Q: What surface of the target does the binder cover?

A: The target is a cold-shock protein from Stenotrophomonas. The binder, an antibody Fv, covers arginine-rich strands and the loops beside them. All structures and binding outcomes here are computer predictions, not measurements.

Q: The target sequence is: MADTGLFLLSDVFGQEDDSGRLLQVTQVVCRCLECSCRFTGRPNEGLIDLPGGAILSCPKCPNRQAISLARFADFLQKNV

The starting design is: VH: EVKLLESGGGLVQPGGSQKLSCAASGFTFSSYQMSWVRQAPGKGLEWIGEISPLGGTTNYTPSLKDKFIISRDNAKNTLYLQMSKVRSEDTALYYCARDDDKGMDYWGQGTTLTVSS VL: DIVMTQAAFSNPVTLGTSASISCRSSKSLTLSNGISVLYWYLQKPGQSPQLLIYQGSKRASGVPDRFSSSGSGTDFTLRISRVEAEDVGVYYCAQDLQLPLTFGGGTKLEIK

The predicted pose of the binder on its target:
Amino acid sequence: MADTGLFLLSDVFGQEDDSGRLLQVTQVVCRCLECSCRFTGRPNEGLIDLPGGAILSCPKCPNRQAISLARFADFLQKNV
Amino acid sequence: EVKLLESGGGLVQPGGSQKLSCAASGFTFSSYQMSWVRQAPGKGLEWIGEISPLGGTTNYTPSLKDKFIISRDNAKNTLYLQMSKVRSEDTALYYCARDDDKGMDYWGQGTTLTVSS
Amino acid sequence: DIVMTQAAFSNPVTLGTSASISCRSSKSLTLSNGISVLYWYLQKPGQSPQLLIYQGSKRASGVPDRFSSSGSGTDFTLRISRVEAEDVGVYYCAQDLQLPLTFGGGTKLEIK
Repeated sequence: MADTGLFLLSDVFGQEDDSGRLLQVTQVVCRCLECSCRFTGRPNEGLIDLPGGAILSCPKCPNRQAISLARFADFLQKNV
Repeated sequence: EVKLLESGGGLVQPGGSQKLSCAASGFTFSSYQMSWVRQAPGKGLEWIGEISPLGGTTNYTPSLKDKFIISRDNAKNTLYLQMSKVRSEDTALYYCARDDDKGMDYWGQGTTLTVSS
Repeated sequence: DIVMTQAAFSNPVTLGTSASISCRSSKSLTLSNGISVLYWYLQKPGQSPQLLIYQGSKRASGVPDRFSSSGSGTDFTLRISRVEAEDVGVYYCAQDLQLPLTFGGGTKLEIK
């Protein structure tokens, strides 16, 4: 698991290019560190796609964080 | 008043299949994660798995994920547990529970599955 | 998997006195924000489980203030002041930090 300061990440899923470089995050299994809500972020359901990253948004409280693709990729490297 | 009522238990032969239901009332069913928990005779509680409010995500105890399928029908306010390839160790009382982000705050009375030879 | 450990029995208690039930986890359950992802459930004889404590120390709706939980990290204690006859049953701790969710083996509270 990886602590972003606002969310605790348990798993990350995304699309990669042919070289294995992460292009887009499509699903994040996580916990909000403000209200402790455990949820799965998906497009239009707590995960907002951005150029070069994504926003996680807690479904139970206003907590949200923009996280870079590089940071998601670092999680995948350490938790594979 | 929040109510959960499990049904569909009974006697099943080893290797067989069974589908349990959990009828919900007294709350907005589609707003809540739901969980299944079982209790073998004389034993403690074992978490089976969970399903997100809209059904998009399911999670299971790893040893059960190839045998058990959790689903829900929000139009019918009903949670399901489809079991396959059952064995004698699956004999238990099966509870459904409403899963608030603050814990499993309401439980049904349970339905008994008995797996016999 | 996170292992939750409880003794199977508490010492029998006299009505109106206090009881304590211990729970230990194989990993720390305390988040960086100070919240412990630790829950207590009571199963009275012949009944379904009911939630008592969530997030380490918060009482669920309708739970009397004579129930309290303390601890952090790997060690947690449920305390019941002024034990009543209706408090008899099996007390389970549980964690929701890491899937699969796991329960302790349960601790039976008995009245003298």

Numbering each chain sequentially, where do they meet?

A: Heavy E50 and light D96 form salt bridges with target R38. CDR-L1 lies against target R31 and L33, heavy T57 meets target T40 and R42, and heavy D101 rests on target C37 and K60.

Q: Does heavy D99->E strengthen or weaken the complex?

A: Neither, as predicted. The longer CDR-H3 acid gains a salt bridge to target R38, but heavy D101 loses its contacts, perhaps cancelling the gain. The start remains the working design.

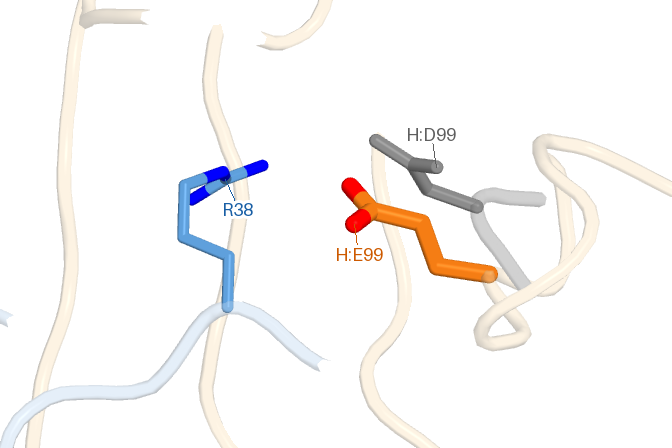
Heavy D99->E near target R38, with the old side chain gray, the new one orange and the target blue. Each close-up shows one of several predicted models, with close polar atoms joined by dashes; some don't hold up in repeat predictions, and the text doesn't count them.

Q: Does heavy Q33->K / heavy N59->V / light L97->D compromise binding?

A: No, predicted binding matches the working design, which stays. Heavy K33 puts a like charge near target R38, heavy V59 gives up a faint contact there, and light D97 still grazes target R31. All three original residues make only marginal contact.

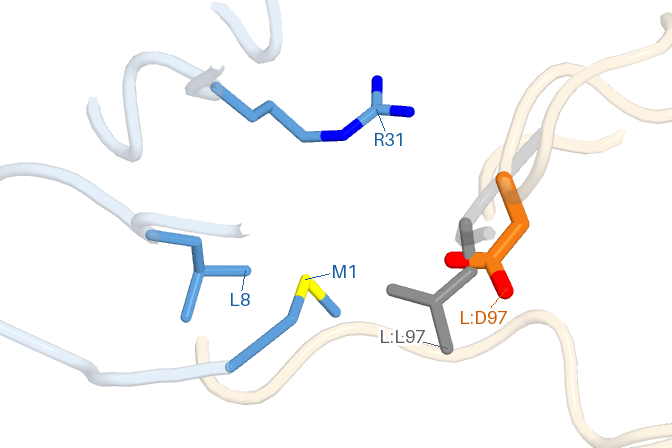
Light L97->D with target M1, L8 and R31.

Q: Light L31->Y: keep or toss?

A: Toss; predicted binding worsens sharply. This CDR-L1 leucine nestles against target R31 and L33, and the candidate has no reliable placement. The aromatic ring may be too bulky there.

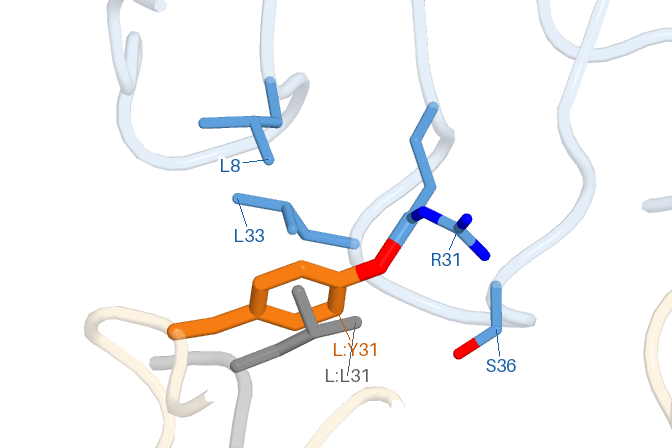
Light L31->Y with target R31 and L33.

Q: How does light L31->P change binding?

A: It leaves modelled binding as is, and leucine stays. Proline holds target L33 but releases R31, while other contacts come and go. A compact side chain seems tolerable here.

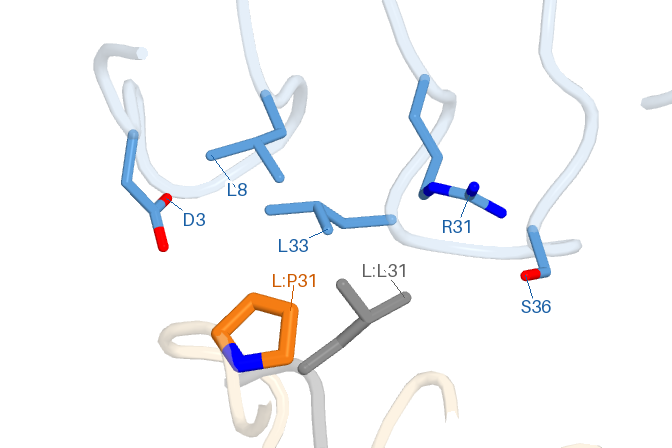
Light L31->P with target D3, R31 and L33.

Q: Does heavy D101->N strengthen or weaken the complex?

A: It strengthens the predicted complex and enters the working design. The neutral CDR-H3 amide keeps target C37 but leaves K60. New hydrogen bonds join heavy S52 and the heavy G56 backbone to target E45, and light Q55 to target S36, so the benefit may be indirect.

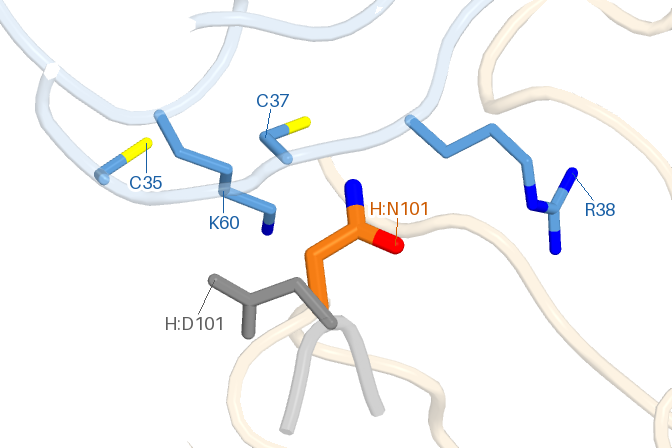
Heavy D101->N with target C37 and K60.

Q: Does heavy G55->L / light S32->Y / light I35->T compromise binding?

A: Yes, severely in the prediction, so it is dropped. Originally heavy G55 skims target E45, light S32 target D3 and L33, and light I35 target E34 and S36. Added bulk at these edges could interfere, but the candidate cannot be placed confidently, and no single swap can be blamed.

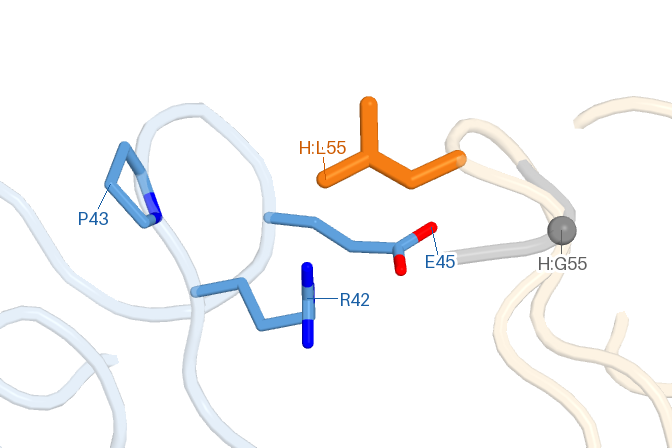
Heavy G55->L with target R42, P43 and E45.

Q: Heavy D99->E, now alongside heavy N101: keep or toss?

A: Keep; predicted binding improves. Where aspartate only brushes target K60, glutamate lies against it and forms a salt bridge, though light Q55 loses its bond to target S36. The same swap pairs with target R38 in the starting design, so its value apparently depends on its neighbours.

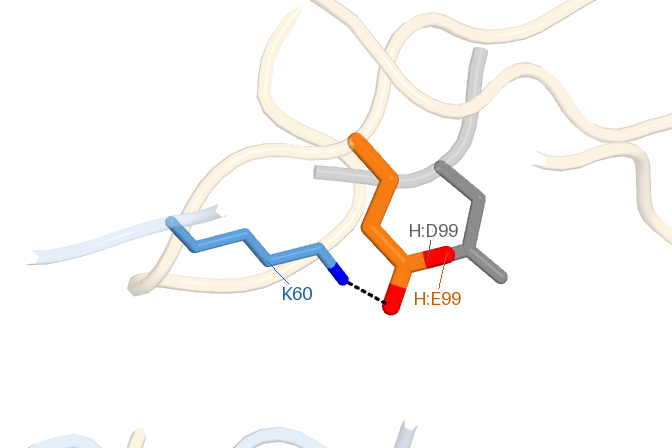
Heavy D99->E with target K60.

Q: What does light L99->Q do to binding?

A: Computed binding is about the same, so the swap is left out. Glutamine in CDR-L3 leans on target R38 as leucine does, and added packing from light D96 brings no clear benefit.

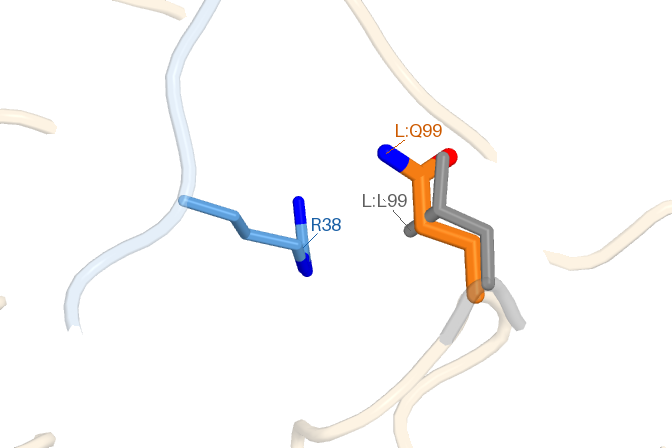
Light L99->Q with target R38.

Q: Is the complex stronger or weaker with light P100->W?

A: Weaker, as modelled, so proline stays. Proline has no steady contact; tryptophan just reaches target R38, and the backbones of light Q98 and L99 gain hydrogen bonds to it. However, light L99 stops packing against that arginine and light V37 leaves target R31, which may outweigh the gains.

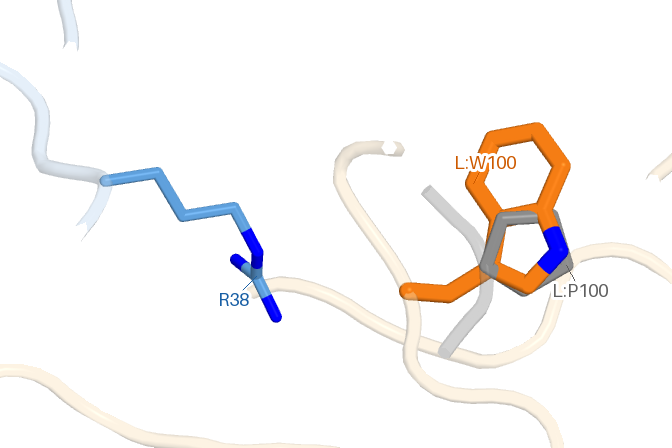
Light P100->W with target R38.

Q: Does heavy G56->S / light L99->Q / light P100->W compromise binding?

A: No, it is a predicted improvement, and all three swaps carry forward. In CDR-H2, serine retains glycine's backbone bonds to target R42 and E45 and adds a side-chain hydrogen bond to E45. Light Q99 and W100 touch the target only lightly, while light D96 and the light Q98 backbone gain contacts with target R38. Neither light swap helps alone, but the serine is never added alone, so cooperation remains possible.

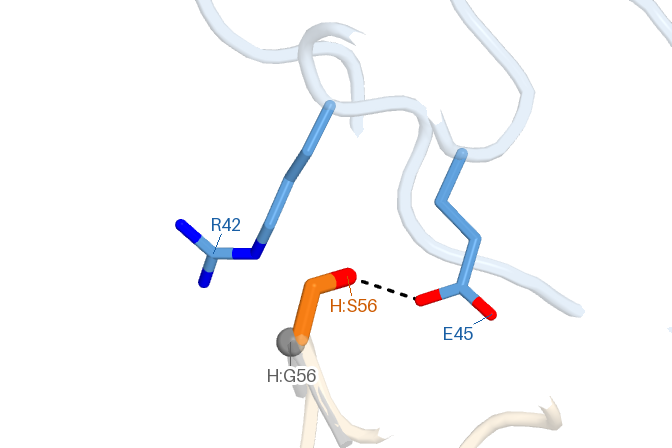
Heavy G56->S with target R42 and E45.

Q: Heavy P53->S / heavy T57->K / light D96->Y: keep or toss?

A: Toss; expected binding is far worse, and no dependable arrangement emerges. Tyrosine removes the acid paired with target R38, and lysine puts positive charge where threonine bonds to target R42. Either could hurt, and the loss of proline near target E45 cannot be separated from them.

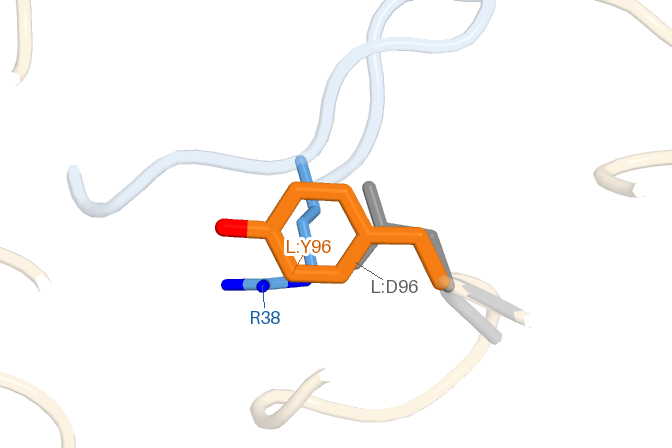
Light D96->Y with target R38, the variant laid onto the earlier design's pose.

Q: How does heavy S56->D / heavy N101->D / light L97->Q change binding?

A: It erodes predicted binding and is discarded. Heavy D101 retains target C35 and K60, and light Q97 keeps the backbone bond to target R31. Heavy D56 trades serine's side-chain bond for a negative charge beside target E45. Repulsion is plausible, though the candidate also reverses the helpful swap at heavy 101.

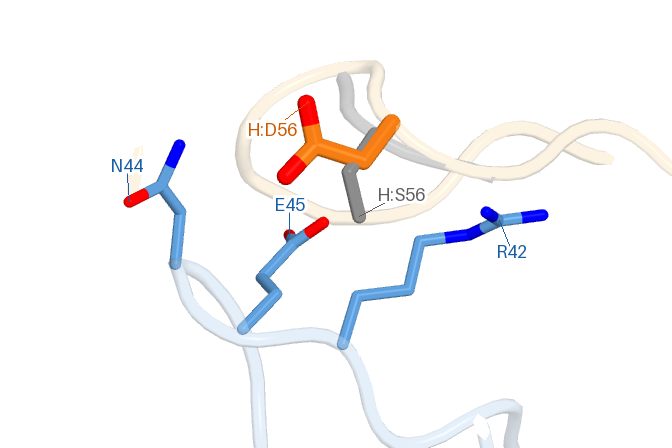
Heavy S56->D with target R42, N44 and E45.

Q: Does heavy P53->L / heavy D100->F / heavy N101->Y strengthen or weaken the complex?

A: It greatly weakens the modelled complex and is rejected. Heavy L53 gains contacts with target E45 and P59, but heavy F100 finds no steady partner. Target K60 loses its packing with heavy Q33 and position 101, plus its salt bridge to heavy E99. Heavy K102 also brings like charge near target R38. The two aromatics may be rearranging CDR-H3.

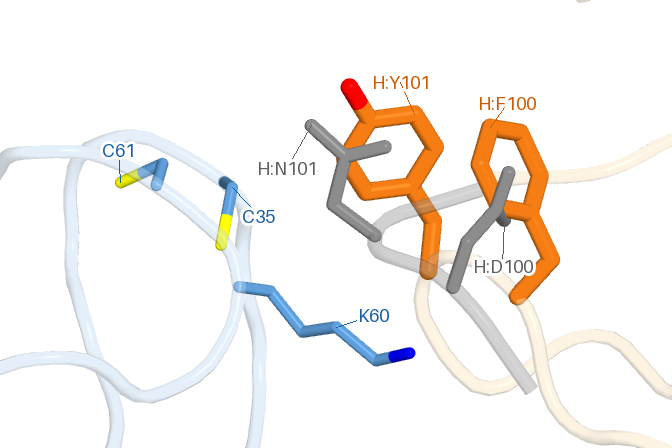
Heavy N101->Y / heavy D100->F with target C35, K60 and C61.

Q: Does heavy P53->Q / heavy S56->G / light Q99->L compromise binding?

A: Yes, predicted binding falls, and the working design stands. Heavy Q53 makes only glancing contacts, and light L99 gains a backbone bond to target R38. Glycine forfeits the side-chain bond to target E45, which fits a useful role for serine without proving it.

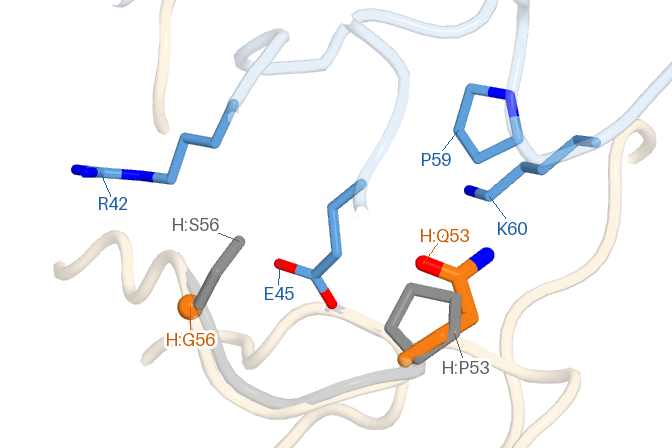
Heavy S56->G / heavy P53->Q with target R42, E45, P59 and K60.

Q: Light S32->T: keep or toss?

A: Either; computed binding is essentially unaffected, so serine stays. Both small hydroxyl residues graze target D3, and threonine also brushes target L8.

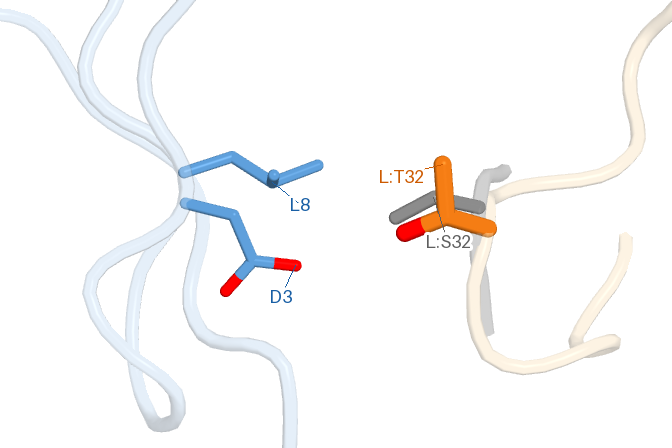
Light S32->T with target D3 and L8.

Q: How does light S32->N change binding?

A: It leaves predicted binding as is and is not adopted. Asparagine loses the faint touch on target D3, suggesting that this contact matters little.

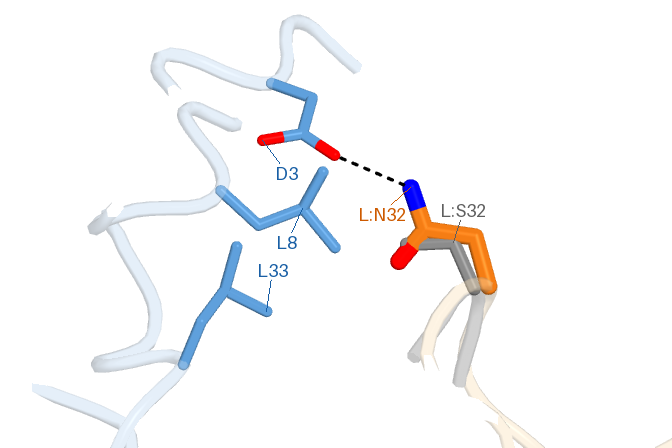
Light S32->N with target D3, L8 and L33.

Q: Which design comes out best overall?

A: The one carrying heavy G56->S / heavy D99->E / heavy D101->N / light L99->Q / light P100->W. It is predicted to bind far better than the start, with a confidently modelled interface.

Its sequence is: VH: EVKLLESGGGLVQPGGSQKLSCAASGFTFSSYQMSWVRQAPGKGLEWIGEISPLGSTTNYTPSLKDKFIISRDNAKNTLYLQMSKVRSEDTALYYCAREDNKGMDYWGQGTTLTVSS VL: DIVMTQAAFSNPVTLGTSASISCRSSKSLTLSNGISVLYWYLQKPGQSPQLLIYQGSKRASGVPDRFSSSGSGTDFTLRISRVEAEDVGVYYCAQDLQQWLTFGGGTKLEIK

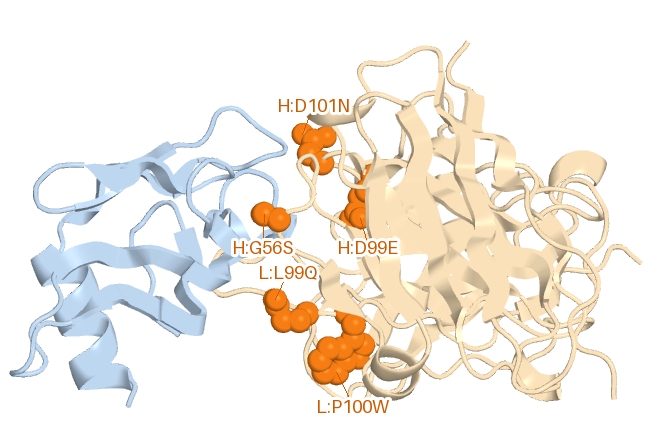
The final complex, with the target pale blue, the binder pale orange and the changed side chains as orange spheres.

Q: What does this target want from a binder?

A: The predictions favor acids facing its basic residues: heavy E50 and light D96 at target R38, and heavy E99 at target K60, supported by the amides of heavy Q33 and N101. They favor small hydroxyl side chains in CDR-H2, with heavy S52 and S56 bonding to target E45 and heavy T57 to target R42. Light 31 suits leucine or proline, while light N33, Q55 and the CDR-L3 backbone supply hydrogen bonds. Light Q99 and W100 show a benefit only as a group with heavy S56.

They disfavor tyrosine at light 31 and tryptophan alone at light 100. Less certainly, since the swaps come in groups, they also disfavor an acid beside target E45, a base beside target R42, losing light D96, aromatics at heavy 100 and 101, and large side chains at heavy 55 and light 32.